Biochemist: The target is a DUF4177 domain-containing protein from a Flavobacteriales bacterium, possibly just one domain of it, and the binder is a nanobody.

Target: MGLGLGAITLLALRPSPQAATYQWKQFSTIESVVPAGLGRSRVITSGPDGQAIEKEMKNFYSIAGINFTNVALNDRTIVETITAYTADGWELFTVTTGVNSPAEDKGGTGIFITRYLFRKAV

Starting nanobody: EVKLVESGGGLVQPGGSLRLSCAASGSLSGFFELGWYRQTPGKQRDLVADILSTGVAFYGDSVKGRFTISRDNTKNTVYLQMNSLKPEDTAVYYCYGEGSNNVFYWGQGTQVTVSS

The predicted pose of the binder on its target:
Amino acid sequence: MGLGLGAITLLALRPSPQAATYQWKQFSTIESVVPAGLGRSRVITSGPDGQAIEKEMKNFYSIAGINFTNVALNDRTIVETITAYTADGWELFTVTTGVNSPAEDKGGTGIFITRYLFRKAV
Amino acid sequence: EVKLVESGGGLVQPGGSLRLSCAASGSLSGFFELGWYRQTPGKQRDLVADILSTGVAFYGDSVKGRFTISRDNTKNTVYLQMNSLKPEDTAVYYCYGEGSNNVFYWGQGTQVTVSS
């Protein structure tokens, strides 16, 4: 009978909106289509002392042409890296990519850079 | 306090093998990332190997195919199996890790010497 006022008061209260403060973390990939396995494909993360950690990835080209196994292995590496970040509580916020394609090359060469930006609310 | 402690370094002949270990002590619940750098006097540190909590592993160009990194998450321990060792592998090997608290930790280093 007189219990509704107390319950309504509790339901009408909600926490203050959280401050939109985030920590940010990123990894980048460089994937290379340079022929004959001459590319330098990498995952790049921040390491100790603010220095980059450059971790090897597969090049898309081999001596025999495009290596689709390497493409799939890089995809798996990316997914497993994202999985490690999300398991540590990071949310993938955005992915951006860029490409460098040399104008005077024989074609079929280039470098892809992709940035994977994550955030965690504090 | 969290510490990383390396072991297993030493003197070995070319073509030989060593296994390095790095164990974490302290109250940290786990490591997002564990790995090994090496430093030769007068040179910048080289990434040797790195492994994420998912088990995905990465290697430096000069060790690929010869070294294997692995980890035991229940012991917060990382291992480096070093096969087909060469004189150019001579260096101080440092363990590092990023804890679940997002802080990086370094080990003290262990000397690996490859000479006949």
């Amino acid at each position: 009978m007189g219990l509704g006022l107390g319950a309504i008061t509790l339901l009408a209260l909600r926490p203050s909106p959280q401050a939109a403060t985030y920590q940010w973390k990123q990894f980048s990939t460089i994937e290379s289509v340079v022929p004959a396995g001459l590319g330098r494909s990498r995952v790049i993360t921040s390491g100790p002392d603010g220095q980059a950690i450059e971790k090897e990835m597969k090049n898309f080209y081999s001596i025999a042409g495009i290596n689709f196994t390497n493409v799939a292995l890089n995809d798996r590496t990316i997914v497993e890296t994202i999985t490690a970040y999300t398991a540590d509580g990071w949310e993938l916020f955005t992915v951006t990519t860029g490409v460098n394609s040399p104008a005077e090359d024989k074609g079929g060469t280039g470098i892809f850079i992709t940035r994977y930006l994550f955030r965690k609310a504090v | 306090e969290v510490k990383l402690v390396e072991s297993g370094g030493g003197l070995v002949q070319p073509g030989g093998s060593l296994r390095l270990s790095c164990a974490a002590s302290g109250s940290l619940s786990g490591f997002f990332e564990l790995g090994w750098y090496r430093q030769t006097p007068g040179k910048q540190r080289d990434l040797v190997a790195d492994i994420l909590s998912t088990g995905v592993a990465f290697y430096g160009d000069s060790v690929k195919g010869r070294f294997t990194i692995s980890r035991d998450n229940t012991k917060n321990t990382v291992y480096l199996q070093m096969n087909s060792l060469k004189p150019e592998d001579t260096a101080v090997y440092y363990c590092y890790g990023e804890g679940s608290n997002n802080v990086f930790y370094w080990g003290q280093g262990t000397q690996v010497t490859v000479s006949s």

Where is the site?

Structural biologist: It spans the target's helix from T77 to D88 and neighboring strands, including K25 and the stretch from V43 to K55. Numbering is sequential along each chain, without an antibody scheme. All structures and binding effects here are computed, not measured.

Biochemist: What does F32L do in CDR1?

Structural biologist: The modelled interaction gets stronger, so this candidate becomes the reference. Leucine rests against the same target residues as phenylalanine, K25, A84, Y85 and D88, while binder N102 gains contact with target W90. The smaller side chain may simply fit better.

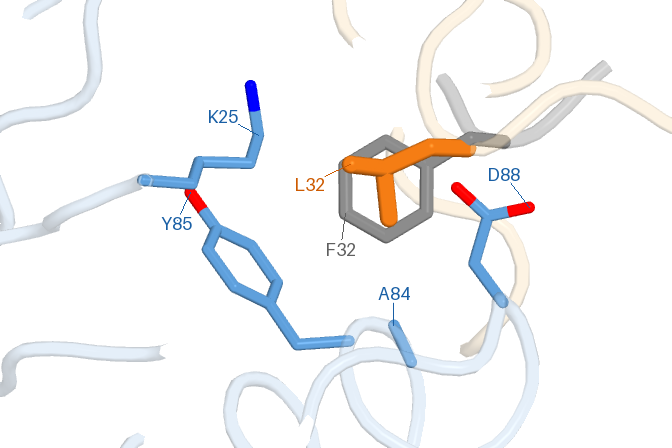
F32L beside target K25, A84, Y85 and D88, with the old side chain gray, the new one orange and target residues blue. Each close-up shows one of several predicted models, with close polar atoms joined by dashes; a bond that most other predictions lack is treated as absent in the text.

Biochemist: And E33K+D50Y+L52Q+F58R?

Structural biologist: The calculation strongly disfavors it and finds no reliable pose. In the reference, binder E33 and D50 form salt bridges with target K55, F58 lies against that lysine, and L52 touches target T81. Disturbing all this together may be too much, but no substitution can be singled out.

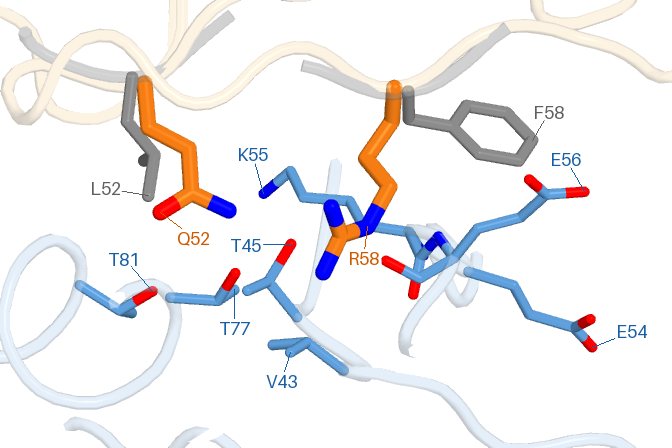
F58R and L52Q laid onto the earlier pose, near target V43, K55, T77 and T81.

Biochemist: What about E33R alone?

Structural biologist: The modelled interaction gets much stronger, making this the reference. Binder position 33 trades its salt bridge with target K55 for a hydrogen bond to the target's S46 backbone. Binder D50 also loses its bridge to K55, while framework Y37 and R45 gain hydrogen bonds to target D49 and Q51, respectively. Reaching the strand apparently matters more than pairing with the lysine.

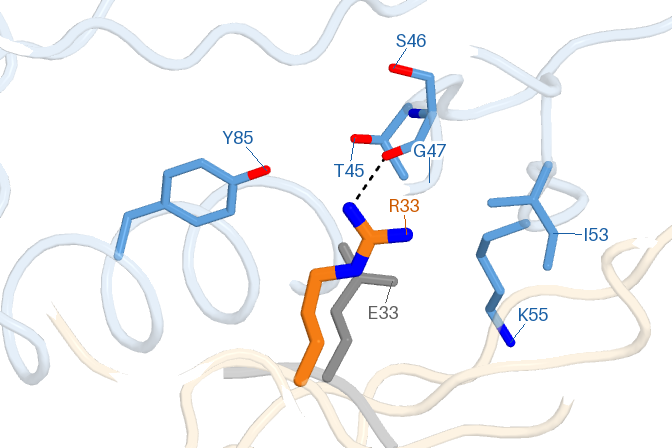
E33R with target T45, S46, I53 and K55.

Biochemist: How does L34M+S53N+V56L+F104Y fare?

Structural biologist: It is favored by the calculation, and the whole set is carried forward. In CDR2, N53 hydrogen-bonds to the backbone of target A84, which serine only grazed, and L56 keeps target K55 while exchanging E80 for T77. In CDR3, Y104 adds target G47 to its P48 contact. Binder position 34 makes no steady target contact either way. This candidate alone cannot assign the credit.

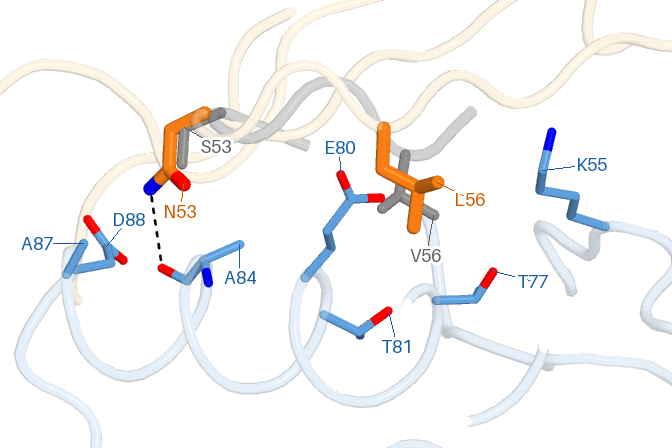
V56L and S53N near target K55, T77, E80 and A84.

Biochemist: What happens with L56K?

Structural biologist: The modelled interaction gets much weaker. Lysine forms a salt bridge with target E80 but gives up leucine's packing against target K55 and T77. Binder L52 and T54 also lose contacts with the helix. A nonpolar side chain seems more useful here than an ion pair.

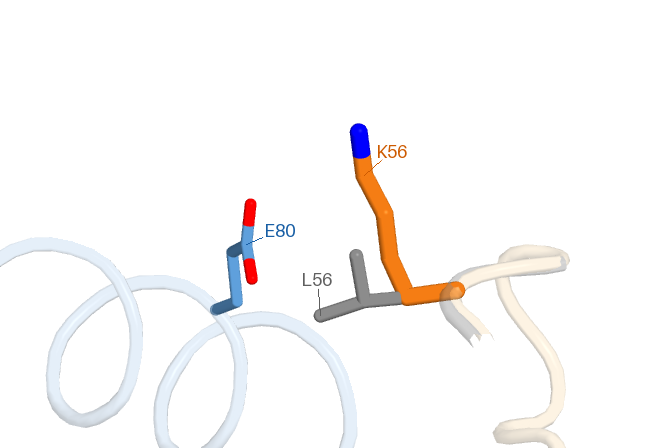
L56K and target E80, with the old binder laid onto the new pose.

Biochemist: And L52Y+A57M+Y96F+N102T?

Structural biologist: That is heavily disfavored by the calculation. Tyrosine at binder position 52 shifts from target T81 toward Y85, and M57 loses alanine's backbone hydrogen bond to target K55. Binder T102 only skims target K25 and W90, where asparagine made a hydrogen bond and packed, while F96 retains target P48. The cost could be shared.

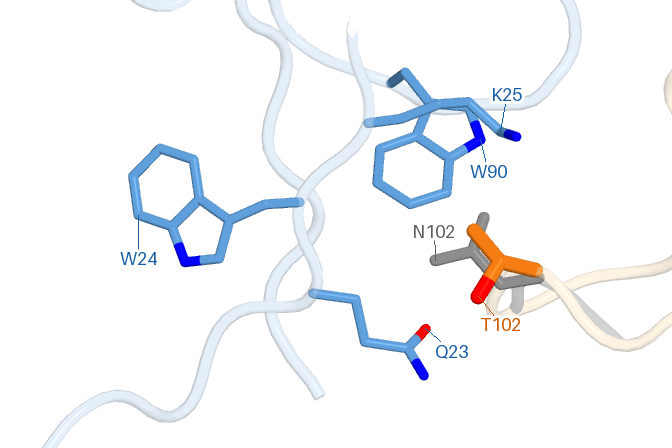
N102T beside target Q23, W24, K25 and W90.

Biochemist: What does R33T give?

Structural biologist: A much weaker modelled interaction. In the current reference, arginine hydrogen-bonds to target T45 and lies against I53; threonine holds neither, presumably because it is too short. Binder L47 and D50 also leave target I53, and D50's restored salt bridge with target K55 does not compensate.

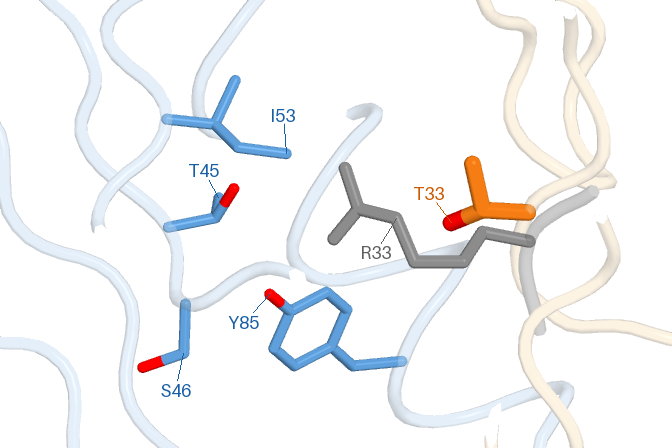
R33T near target T45, S46, I53 and Y85.

Biochemist: How about L32I+R33G+S100D+N101E?

Structural biologist: The calculation disfavors it by a wide margin. Binder I32 keeps leucine's partners, but G33 has no lasting target contact. Binder D100 replaces a backbone hydrogen bond to target K120 with a salt bridge, yet sits near the like-charged target D88. Binder E101 loses the backbone hydrogen bond to target Q23. Given R33T, losing arginine is a likely contributor.

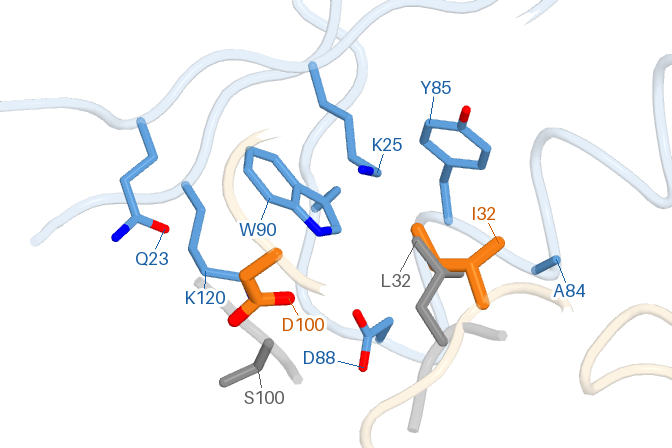
L32I and S100D with target K25, A84, Y85, D88 and K120.

Biochemist: And L28I+S29T+G30S+N102G?

Structural biologist: The modelled interaction is about the same, so the reference stays. These CDR1 positions make no steady target contact, apart from the new S30 brushing target D88. Glycine drops binder N102's contacts with target K25 and W90, suggesting they are dispensable, unless the other substitutions compensate.

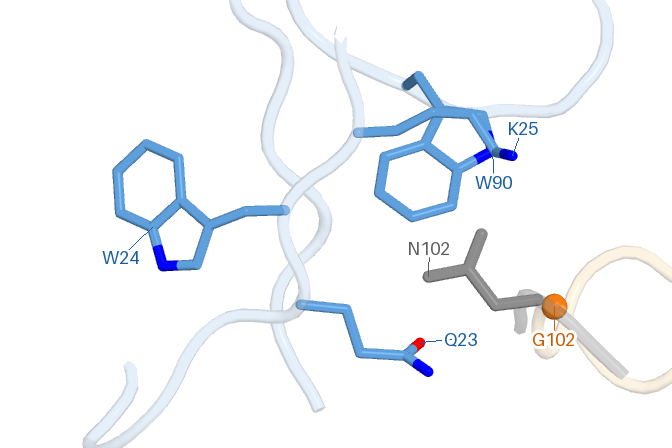
N102G near target Q23, K25 and W90.

Biochemist: What about the reversion Y104F?

Structural biologist: The calculation shows no real preference, and tyrosine stays. Either ring covers target G47 and P48, so the hydroxyl appears unnecessary.

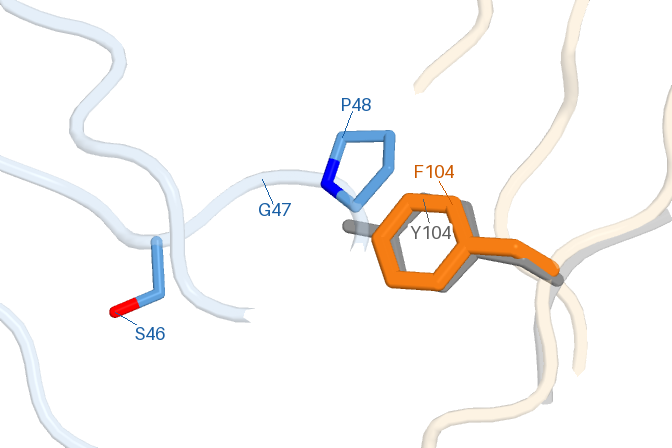
Y104F beside target S46, G47 and P48.

Biochemist: How does R33Y+L52Y+L56P+F58G come out?

Structural biologist: Strongly disfavored, with no dependable pose predicted. It replaces the binder's arginine, the leucines that touch the target helix, and the ring lying across target I53, E54 and K55. Too much of the interface probably changes at once.

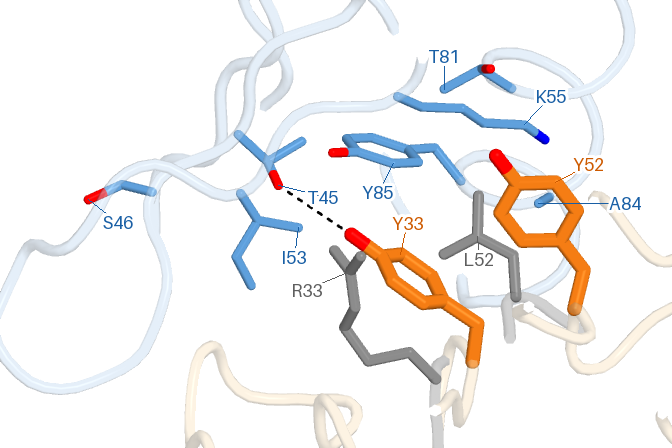
R33Y and L52Y with target T45, I53, T81, A84 and Y85.

Biochemist: And S100N in CDR3?

Structural biologist: The modelled interaction is essentially unchanged, and serine stays. Its backbone hydrogen bond to target K120 gives way to a glancing contact, so that bond seems to contribute little.

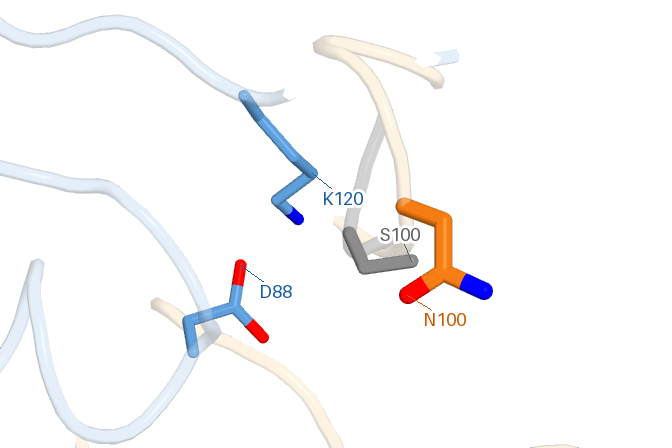
S100N near target D88 and K120.

Biochemist: What does Y96V do?

Structural biologist: It is neither favored nor disfavored, and is not kept. Valine loses tyrosine's contact with target P48, and binder Y37 loses its hydrogen bond to target Q51. A new bond from binder Y104 to the target's S46 backbone may offset this.

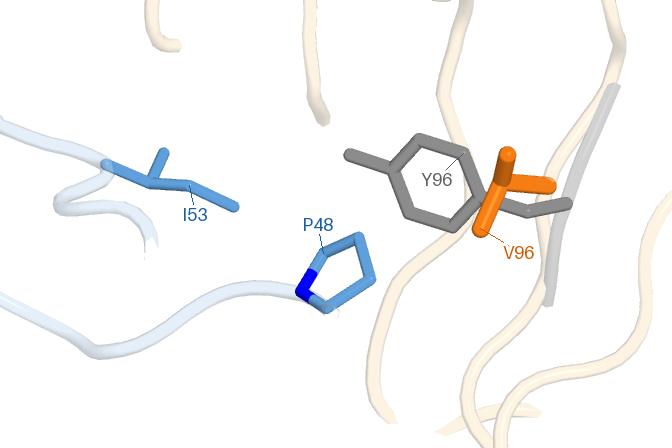
Y96V with target P48 and I53.

Biochemist: And the reversion N53S?

Structural biologist: The calculation finds little difference, so asparagine remains. Serine gives up the hydrogen bond to the target's A84 backbone, while binder T54 gains packing against target E80. With Y104F also neutral, V56L becomes a plausible source of the earlier combined gain, though it is never tested alone.

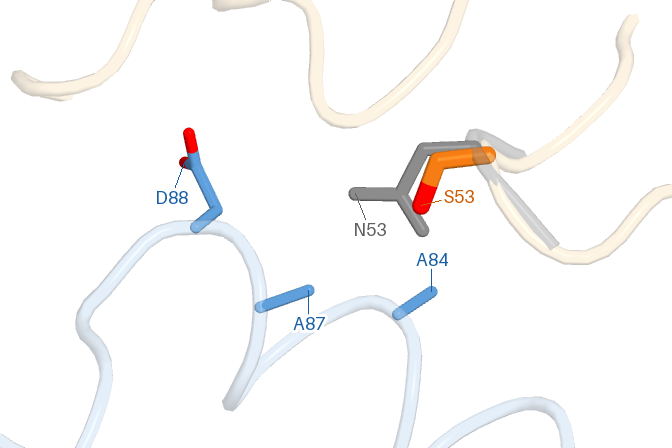
N53S beside target A84, A87 and D88.

Biochemist: What happens with L52I+L56M+Y96E+G99P?

Structural biologist: The modelled interaction is far weaker, and no pose can be trusted. In the reference, the leucines contact target T81, A84, K55 and T77, Y96 touches target P48, and G99 grazes target D88. Those contacts do not reveal which substitution is responsible.

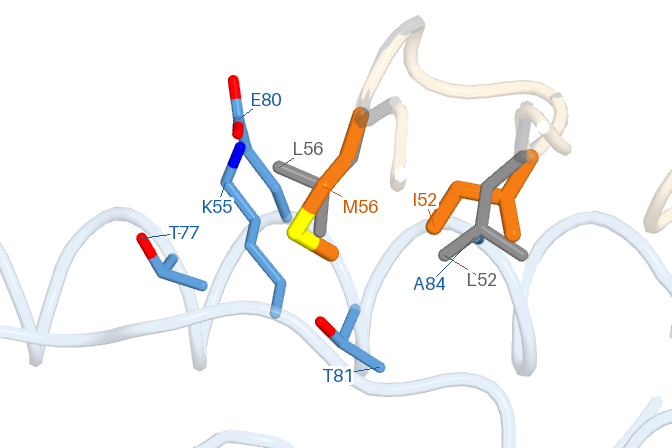
L52I and L56M laid onto the earlier pose, near target K55, T77, T81 and A84.

Biochemist: How about N101R?

Structural biologist: The modelled interaction holds level, so the reference stands. Arginine keeps asparagine's contacts with target Q23, adds packing against target K120 and V122, and hydrogen-bonds to the target's A121 backbone. The contacts do not explain why this brings no gain.

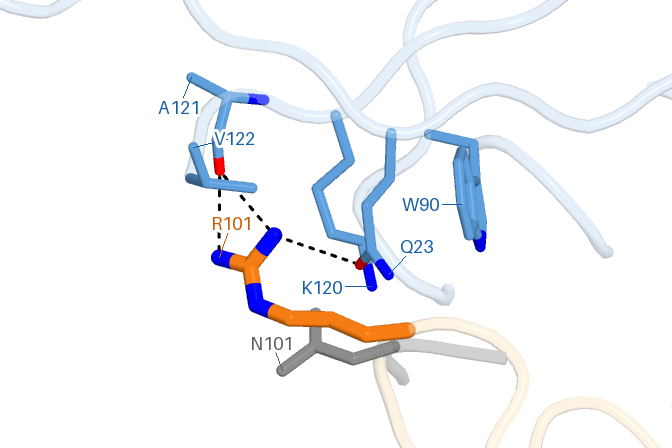
N101R with target Q23, K120, A121 and V122.

Biochemist: And G99P alone?

Structural biologist: It makes no appreciable difference to the calculation and is not adopted. Proline, like glycine, only brushes target D88, although binder R33 loses its packing against target I53. Proline alone therefore seems unlikely to explain the result of L52I+L56M+Y96E+G99P.

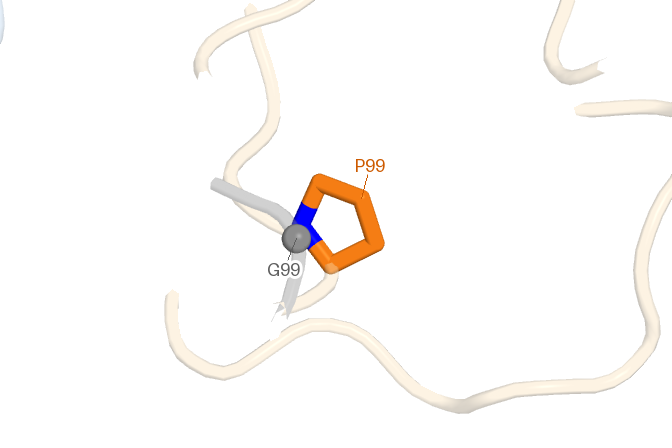
G99P, with no target residue close enough to be drawn.

Biochemist: What about R33T+L52Y+F58Q+N101H?

Structural biologist: The modelled interaction weakens sharply. Binder T33 again loses target T45 and I53, and Q58 keeps only target K55 of phenylalanine's partners. Binder Y52 retains target T81 and A84, while H101 touches target Q23 and K120 without the backbone hydrogen bond. R33T is very costly alone, so the others' effects remain unclear.

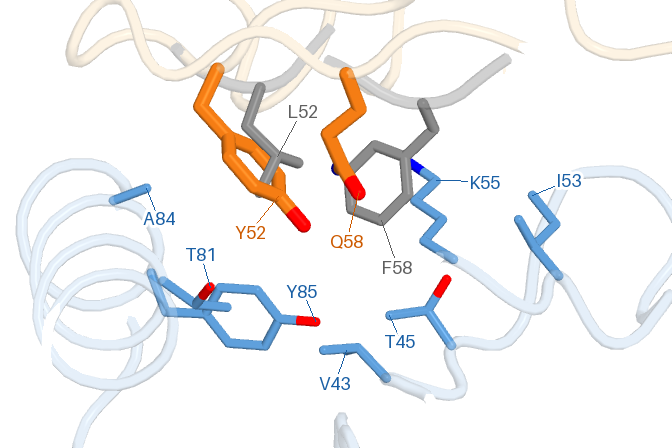
F58Q and L52Y near target I53, K55, T81 and A84.

Biochemist: Which design comes out best overall?

Structural biologist: The one carrying F32L+E33R+L34M+S53N+V56L+F104Y. Its modelled interaction is much stronger than the starting nanobody's, and its interface is confidently predicted.

Best design: EVKLVESGGGLVQPGGSLRLSCAASGSLSGFLRMGWYRQTPGKQRDLVADILNTGLAFYGDSVKGRFTISRDNTKNTVYLQMNSLKPEDTAVYYCYGEGSNNVYYWGQGTQVTVSS

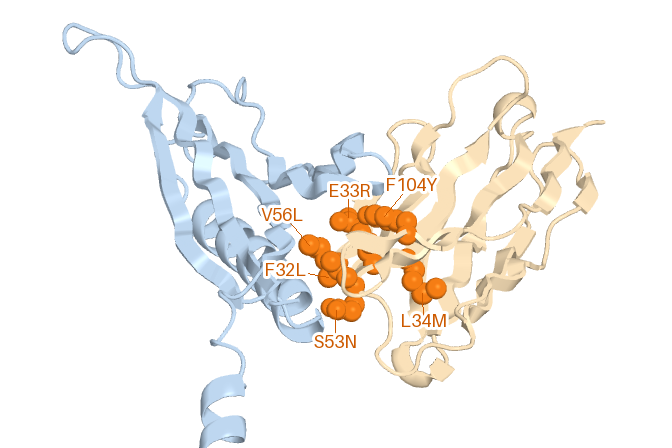
The final complex, with the target pale blue, the binder pale orange and side chains that differ from the start as orange spheres.

Biochemist: So what does this target want from a binder?

Structural biologist: The predictions most clearly favor arginine at binder position 33, long enough to hydrogen-bond to the target strand around T45 and S46. They prefer leucine to phenylalanine at binder position 32, against the helix, and leucine to lysine at 56, between target K55 and T77. Nonpolar L52 and F58 on the binder look worth keeping, though they change only in combinations. An aromatic ring at binder position 104 covers target P48, with or without a hydroxyl, while positions 53, 96 and 99 to 101 tolerate the single substitutions tried.

The predictions argue against shortening binder R33, replacing several of the CDR2 contact residues together, or trading packing for salt bridges with target K55 or E80.